The target is a DUF4287 domain-containing protein from Glycomyces.

Target sequence: MGAPTAPRRQTMSDQALIEATGADWRTWLGLLDERDAAKLDHAAIARLLVAEFELDGWWAQSITIGYEQERGLREPGQRPDGTFSASASKTVPVAIGAAFEQLADPEEQAGWLGDLELTQRSAAPPKSIRFDASDGTRVQANLVAKGEAKTAVQVQVERLGSPEEVTAAKAAWKARLDRLAERLAP

Starting minibinder sequence: QSLIDFALPVNDDKDEDLETIYVTIDEDDKSVDLHFPEDSEKYPETIVKGTIRLLSHVESEQIREKIIEFFKNQSQEIQELLDKKLKELQ

The two are predicted to dock like this:
Amino acid sequence: MGAPTAPRRQTMSDQALIEATGADWRTWLGLLDERDAAKLDHAAIARLLVAEFELDGWWAQSITIGYEQERGLREPGQRPDGTFSASASKTVPVAIGAAFEQLADPEEQAGWLGDLELTQRSAAPPKSIRFDASDGTRVQANLVAKGEAKTAVQVQVERLGSPEEVTAAKAAWKARLDRLAERLAP
Amino acid sequence: QSLIDFALPVNDDKDEDLETIYVTIDEDDKSVDLHFPEDSEKYPETIVKGTIRLLSHVESEQIREKIIEFFKNQSQEIQELLDKKLKELQ
């Protein structure tokens, strides 16, 4: 027997959708098919749902993702521009300011980053910093103080071309963050 | 396969192009991939509303904490509003 009416990659039940929007997944998918929504981009589908059916933005976005995935227009984890992202994180045994300096200072970067070169795009010290990377990716780091000498470093990598590149980027950034933590160990 | 995708509106002004925050959660490794468009922090009320709704669909406390920490880091105004809204829900 075929899959349930809810999209495979969405965890929202038909009952939750009915309670929130007045219709189940099968109904929303069929309505969008009738409007040739597969020819629209993500923003246009969401806008159509808001304008024609008066859905709030959250449910319009949720239904749009479900439609795209069910119709093969979008893979899990794939952004509307066709790219993917990856994340990695590690807690390091230093205060947030010291961790931020390791990310922000090119001289400090050289001690753990490897061959990748980062060019800073913006920062909100000591909590976040964004880069363009030499491999064509974009990188954002977010830092969270976990104690006096304990900081979580969370890295988001964007502009990846495939799920295979996601796997490689996760592994590469895990290794970089492991080196950073080792470098900072007492 | 354990990837779950969400999209949150950055603004809800119908006269502007909609920017979207994209979230991918990997339940197997408890990771969160979050794209936060530049300059989105100037819409703190819409972002916080979407964050609260996102959290209502996430059961893992580890993932919930990562989401909360991420959004609080984006600006002081988002941090203050999110702290207020989370306190109201307790």

All structures and binding effects described here are computed, and none has been measured.

The first design makes two mutations in the binder, E38D and N73Y. Glu38, in a loop, forms a salt bridge with target Arg121, while Asn73, in helix 2, lies against target Lys127 and hydrogen-bonds to the backbone of Leu143. With both in place, predicted binding falls, and the starting design remains the parent sequence. Asp38 only grazes target Arg130, and Tyr73 rests on target Val144. Aspartate may be too short for the bridge and tyrosine too bulky for the backbone bond, but their effects cannot be separated.

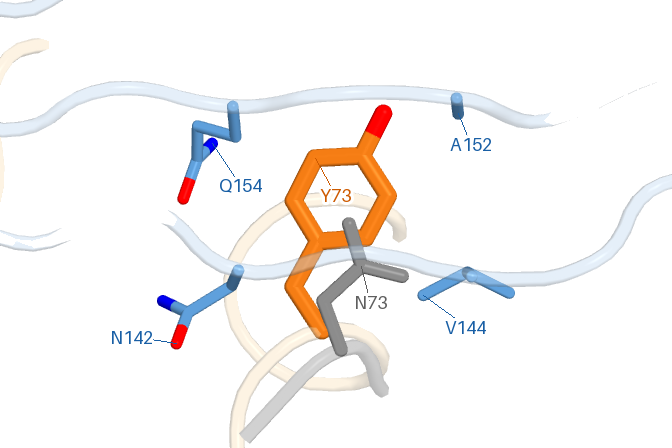
N73Y near target Asn142, Val144 and Gln154, with the old side chain overlaid in gray, the new one in orange and target residues in blue. Dashes in these pictures mark polar contacts in a single prediction; the discussion ignores those that don't recur across predictions.

The next design pairs N73Y with V32Y in strand 3, where valine lightly touches target Ser87 and Gln156. Against the parent sequence, this variant loses heavily on predicted affinity. It cannot be placed reliably on the target, perhaps because the added rings crowd the interface.

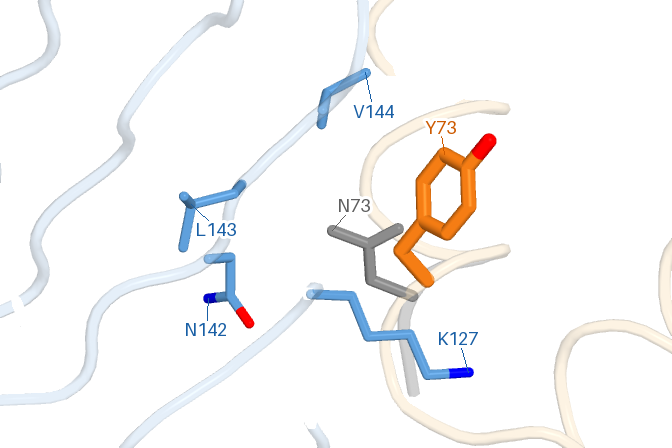
N73Y with target Lys127, Asn142, Leu143 and Val144.

R53K replaces a helix 1 arginine that pairs with target Asp56 and lies against Trp58. Upon this mutation, the complex is predicted to form more readily, and the variant becomes the parent sequence. Lys53 keeps the tryptophan contact without the salt bridge in this model. Elsewhere, binder Leu18 meets target Arg47, and binder Glu38 loses its bridge. These contacts do not readily explain the gain.

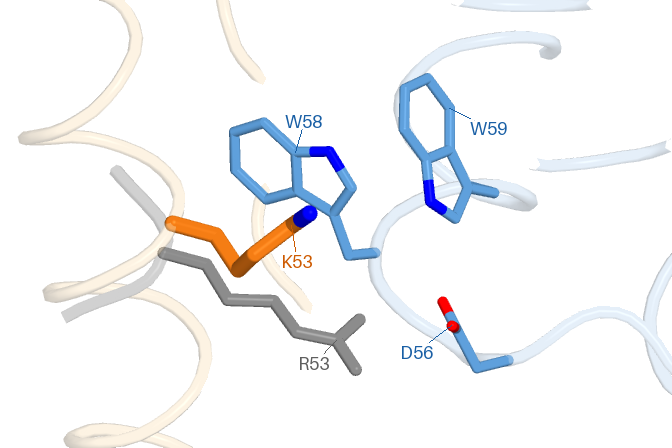
R53K with target Asp56, Trp58 and Trp59.

In helix 2, E69S replaces a glutamate that touches target Val144, pairs with Lys146 and hydrogen-bonds to Gln154. The variant yields about equal predicted affinity and is not kept. Ser69 retains only the hydrogen bond. New contacts elsewhere, including binder Phe6 with target Thr11, may offset the lost charge pair.

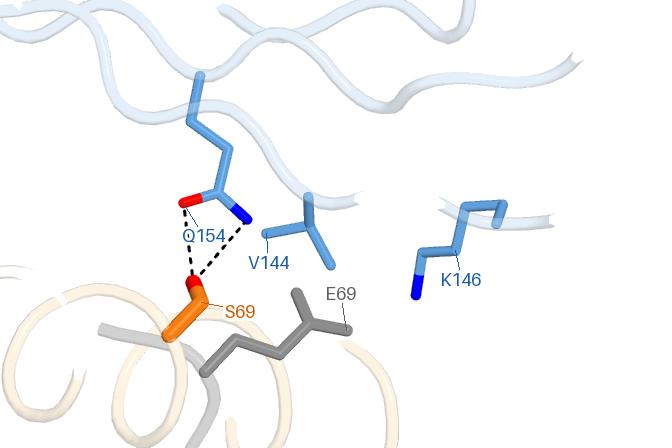
E69S beside target Val144, Lys146 and Gln154.

K14R changes a loop lysine that has no persistent contact with the target. With arginine in place, predicted binding falls sharply. Arg14 likewise finds no stable partner, and binder Leu18 loses contact with target Ala46, which seems too little to explain so large an effect.

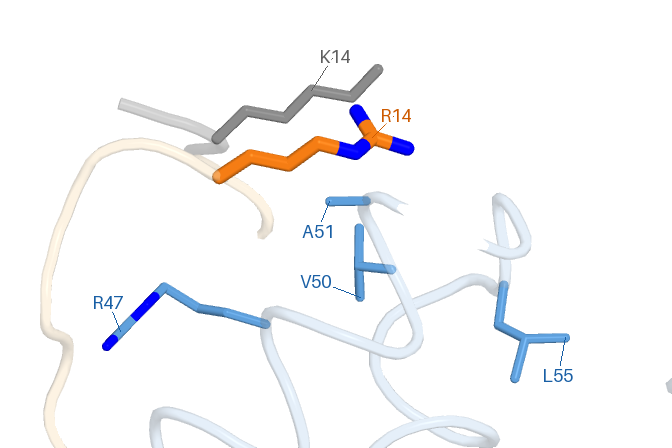
K14R with target Arg47, Val50, Ala51 and Leu55.

L18F and D33L come together, altering a loop leucine that rests on target Ala46 and Arg47 and a strand 3 aspartate that touches target Ser85. Against the parent sequence, the design loses substantially on modelled affinity. Phe18 contacts target Ala46 and Gln61, while binder Pro9 and Thr20 lose their packing against that glutamine. Leu33 spreads over target Ser85, Ala86, Ser87 and Gln156. The ring may displace its neighbours, and the leucine may cover polar groups that its side chain cannot satisfy.

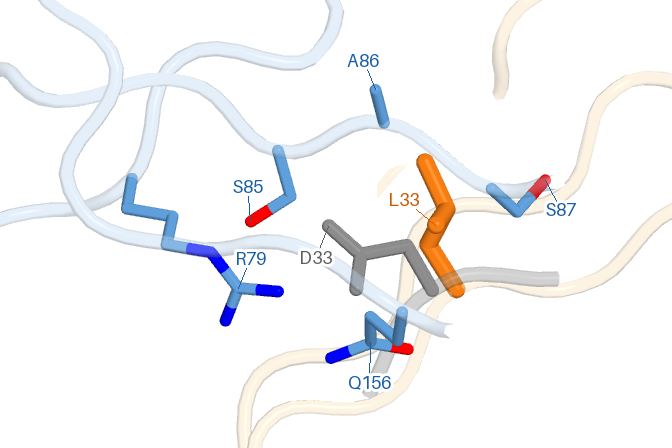
D33L among target Arg79, Ser85, Ser87 and Gln156.

Another design combines H35S and G50N. His35, in strand 3, lies against target Arg79, and Gly50, in helix 1, scarcely reaches target Trp58. Upon these mutations, the complex is expected to form more readily, and both enter the parent sequence. Ser35 hydrogen-bonds to target Arg79 and Ser85, Asn50 settles against Trp58, and the backbone of binder Val32 gains a bond to target Gln156. A closer fit of the strand, fuller cover of the tryptophan, or both could be responsible.

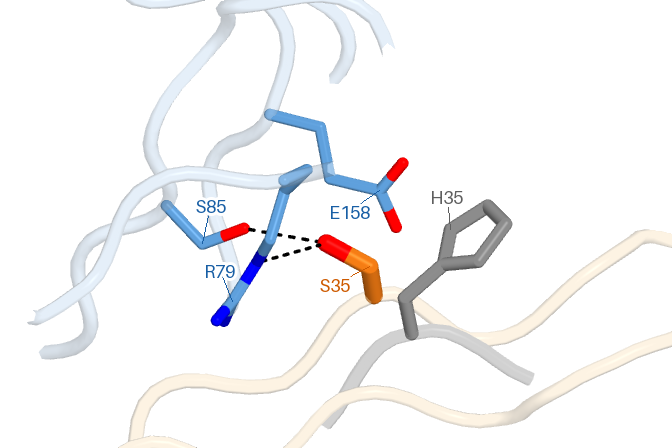
H35S with target Arg79, Ser85 and Glu158.

D26I and N73D alter a strand 2 aspartate that grazes target Lys170 and the helix 2 asparagine, which here touches target Asn142 and bonds to the backbones of Lys127 and Leu143. The variant yields a large loss of predicted affinity, with no dependable bound arrangement. An aspartate side chain cannot donate hydrogen bonds as the amide does, although removing the charge near Lys170 may also matter.

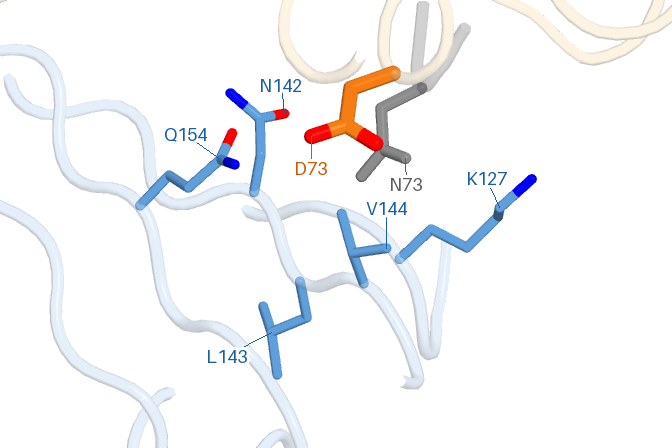
N73D overlaid on the parent's pose, with target Lys127, Asn142 and Leu143.

T20P replaces a strand 2 threonine that hydrogen-bonds to target Gln61, and the accompanying Q62E changes a helix 2 residue with no lasting target contact. With both in place, predicted binding stays roughly level, and neither is kept. Pro20 rests against Gln61, Glu62 remains unengaged, and binder Tyr22 loses contact with target His42. The threonine's hydrogen bond appears dispensable.

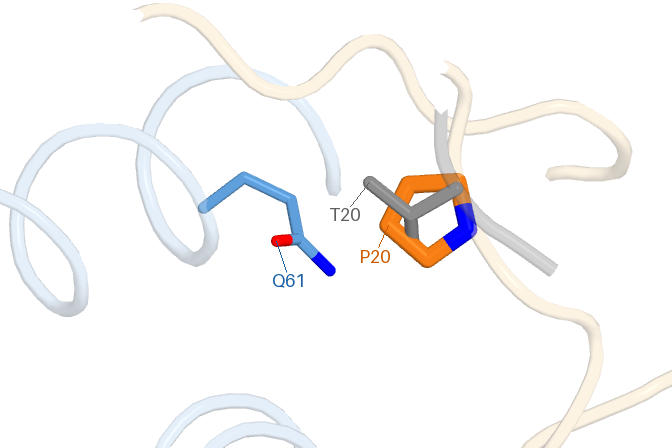
T20P beside target Gln61.

T20V exchanges the same threonine, bonded to target Gln61, for a nonpolar residue of similar shape. Against the parent sequence, it roughly ties on predicted affinity and is not adopted. Val20 also lies against the glutamine, suggesting that simple packing serves about as well as a hydroxyl here.

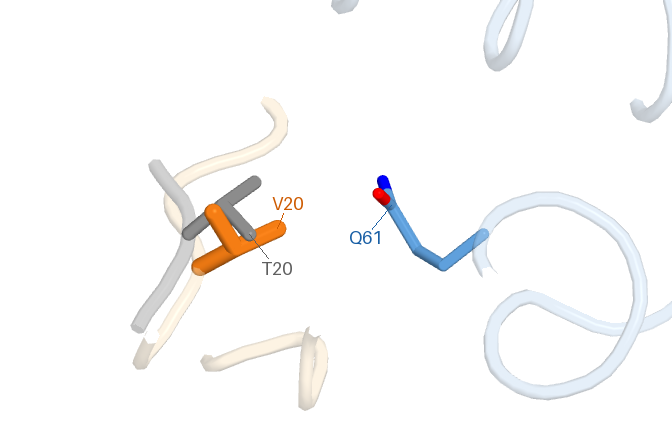
T20V beside target Gln61.

Further along strand 2, V23Q replaces a valine in marginal contact with target Arg79. Upon this mutation, the complex is predicted to form far less readily. No trustworthy placement emerges, so contacts offer no explanation. Valine favours strands and may support the binder's own fold.

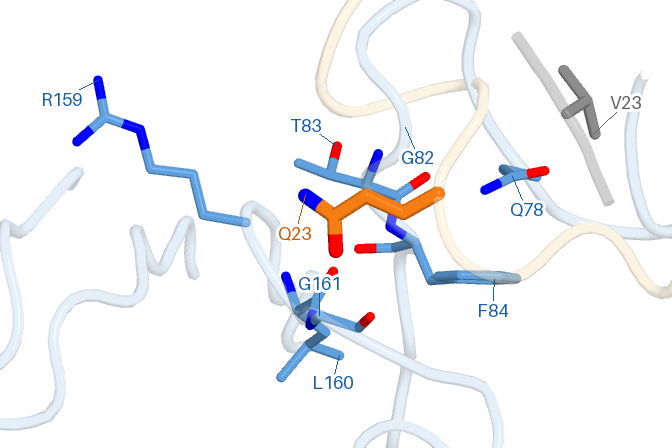
V23Q overlaid on the parent's pose, with target Gln78, Phe84 and Arg159.

The following design joins A7Y with D33L. Ala7, in strand 1, touches target Gln61 and Ile65. Asp33 now lies over target Ser85 and Ala86, hydrogen-bonds to Arg79 and Ser87, and pairs with Lys170. The variant yields a loss of predicted affinity. Tyr7 adds contacts with target His42, Gln78 and Pro80, but binder Tyr22 loses His42, and Leu33 packs without any of the aspartate's polar bonds. Their loss is a plausible cause, though D33L is again not tested alone.

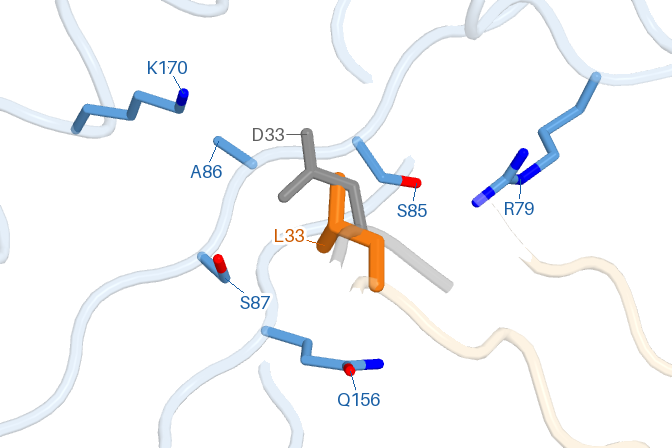
D33L with target Arg79, Ser85, Ser87 and Lys170.

A7G and K53Y remove the methyl group facing target Gln61 and Ile65 and replace the lysine that, in the parent's current model, contacts target Trp58 and pairs with Asp56. With both in place, predicted binding falls steeply, and the binder's position is uncertain. Glycine could loosen the strand, or tyrosine could fit poorly beside the tryptophan.

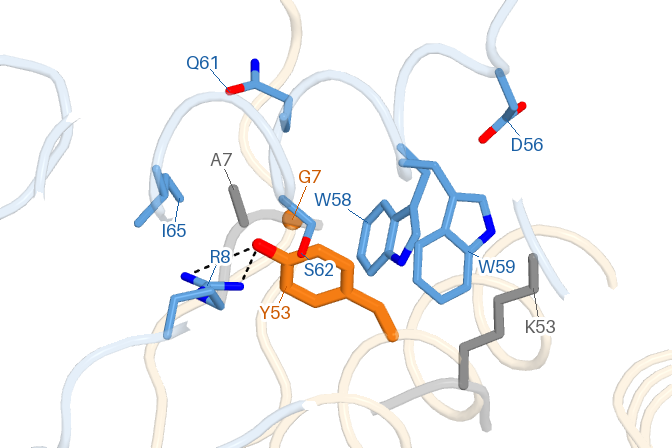
K53Y and A7G with target Asp56, Trp58, Gln61 and Ile65.

K53Y is then combined with D33P, changing the same lysine and the aspartate bonded to target Arg79, Ser87 and Lys170. Against the parent sequence, the variant loses heavily on computed affinity and has no reliable bound structure. Proline lacks both a charge and a backbone amide hydrogen, so it probably disrupts the bonding along strand 3, though the tyrosine may contribute.

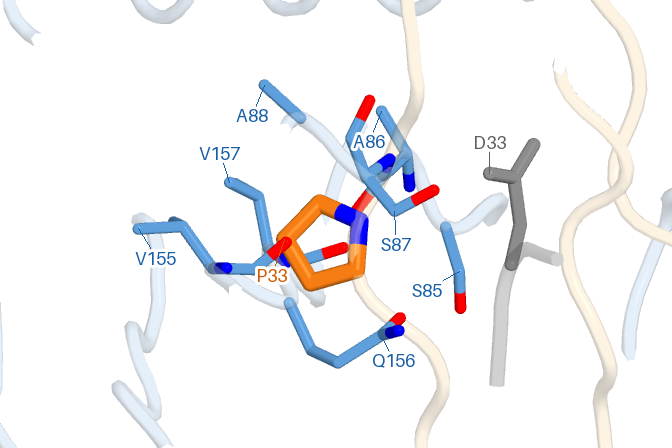
D33P overlaid on the parent's pose, with target Ser85, Ala86, Ser87 and Gln156.

A further design pairs A7G, at the alanine facing target Gln61 and Ile65, with K72S, at a helix 2 lysine that brushes target Lys127. Upon these mutations, the complex is predicted to form more readily, and both are carried forward. Gly7 only skims the target and Ser72 has no regular partner, but binder Thr20 gains packing against Gln61 and binder Gln74 bonds to target Asn142. Smaller residues may let their neighbours settle, though neither mutation can be credited alone. The tolerance of glycine here points to K53Y as the likelier liability in their earlier pairing.

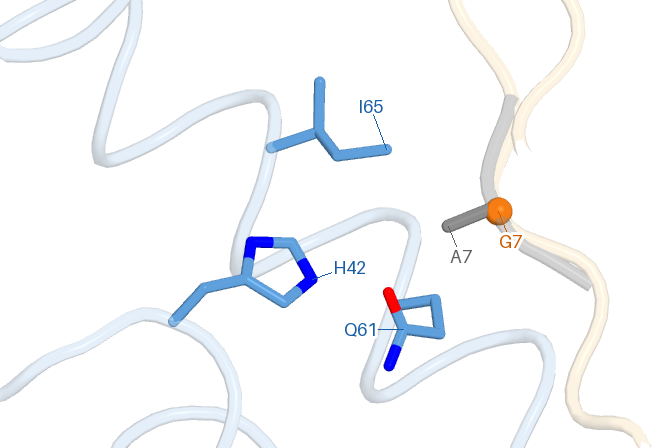
A7G with target His42, Gln61 and Ile65.

S2V and E38Q change two loop residues, a serine that grazes target Pro7 and the glutamate that is again paired with target Arg121. The variant yields a loss of predicted affinity. Val2 remains peripheral, Gln38 merely brushes target Arg130, and binder Val32 and Leu34 each lose a backbone bond to the target. The missing salt bridge may contribute, as with E38D, although the R53K design advanced without it.

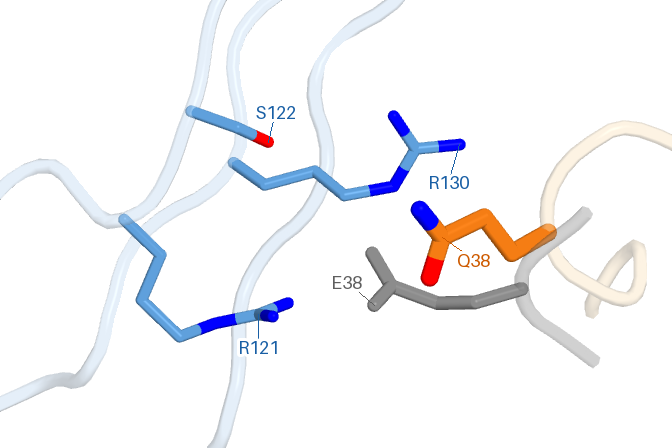
E38Q with target Arg121, Ser122 and Arg130.

D33E lengthens the aspartate bonded to target Arg79, Ser87 and Lys170, while Q79I replaces a helix 3 glutamine that hydrogen-bonds to target Lys127. With both in place, predicted binding falls sharply. Glu33 preserves the aspartate's contacts, whereas Ile79 hardly reaches Lys127. In binder strand 1, Asp5 loses its bonds to target Arg8 and Arg79, and Phe6 leaves target Thr11. The longer acid may shift the binder, or the glutamine's lost bond may matter.

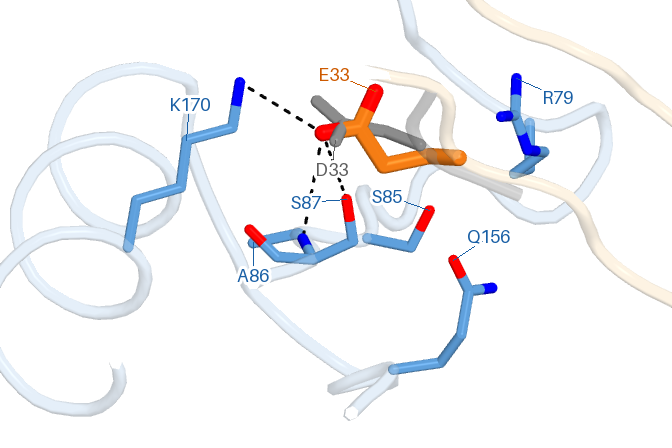
D33E with target Arg79, Ser85, Ser87 and Lys170.

The best design overall carries A7G, H35S, G50N, R53K and K72S. It is predicted to bind far better than the starting design, through a confidently modelled interface.

Final sequence: QSLIDFGLPVNDDKDEDLETIYVTIDEDDKSVDLSFPEDSEKYPETIVKNTIKLLSHVESEQIREKIIEFFSNQSQEIQELLDKKLKELQ

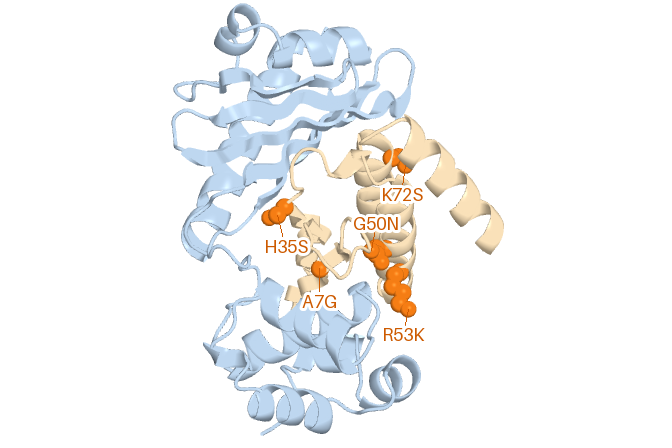
The final complex, with the target in pale blue, the binder in pale orange and side chains that differ from the start as orange spheres.

The predictions favour a binder that surrounds target Trp58 with nonpolar surface, supplied here by Phe6, Leu8, Lys53, Leu54 and His57, and meets target Arg79, Ser85, Ser87 and Gln156 with a closely hydrogen-bonded strand. That strand, binder residues 32 to 35, does best with short polar side chains at 33 and 35: an aspartate that also pairs with target Lys170, and a serine. Around it, binder Asp5 and Glu38 pair with target Arg79 and Arg121, and the amides of binder Asn73, Gln74 and Gln79 bond to the target region around Lys127 and Asn142.

Lysine is preferred to arginine at binder position 53, while the support for Ser35 with Asn50, and for Gly7 with Ser72, applies to each pair together. Position 20 tolerates valine or proline, and position 69 serine. The predictions disfavour glutamine at 23 and arginine at 14. On the less certain evidence of paired mutations, they also disfavour tyrosine at 32, 53 or 73, aspartate at 73, and the tested replacements of Asp33, Glu38 and Gln79.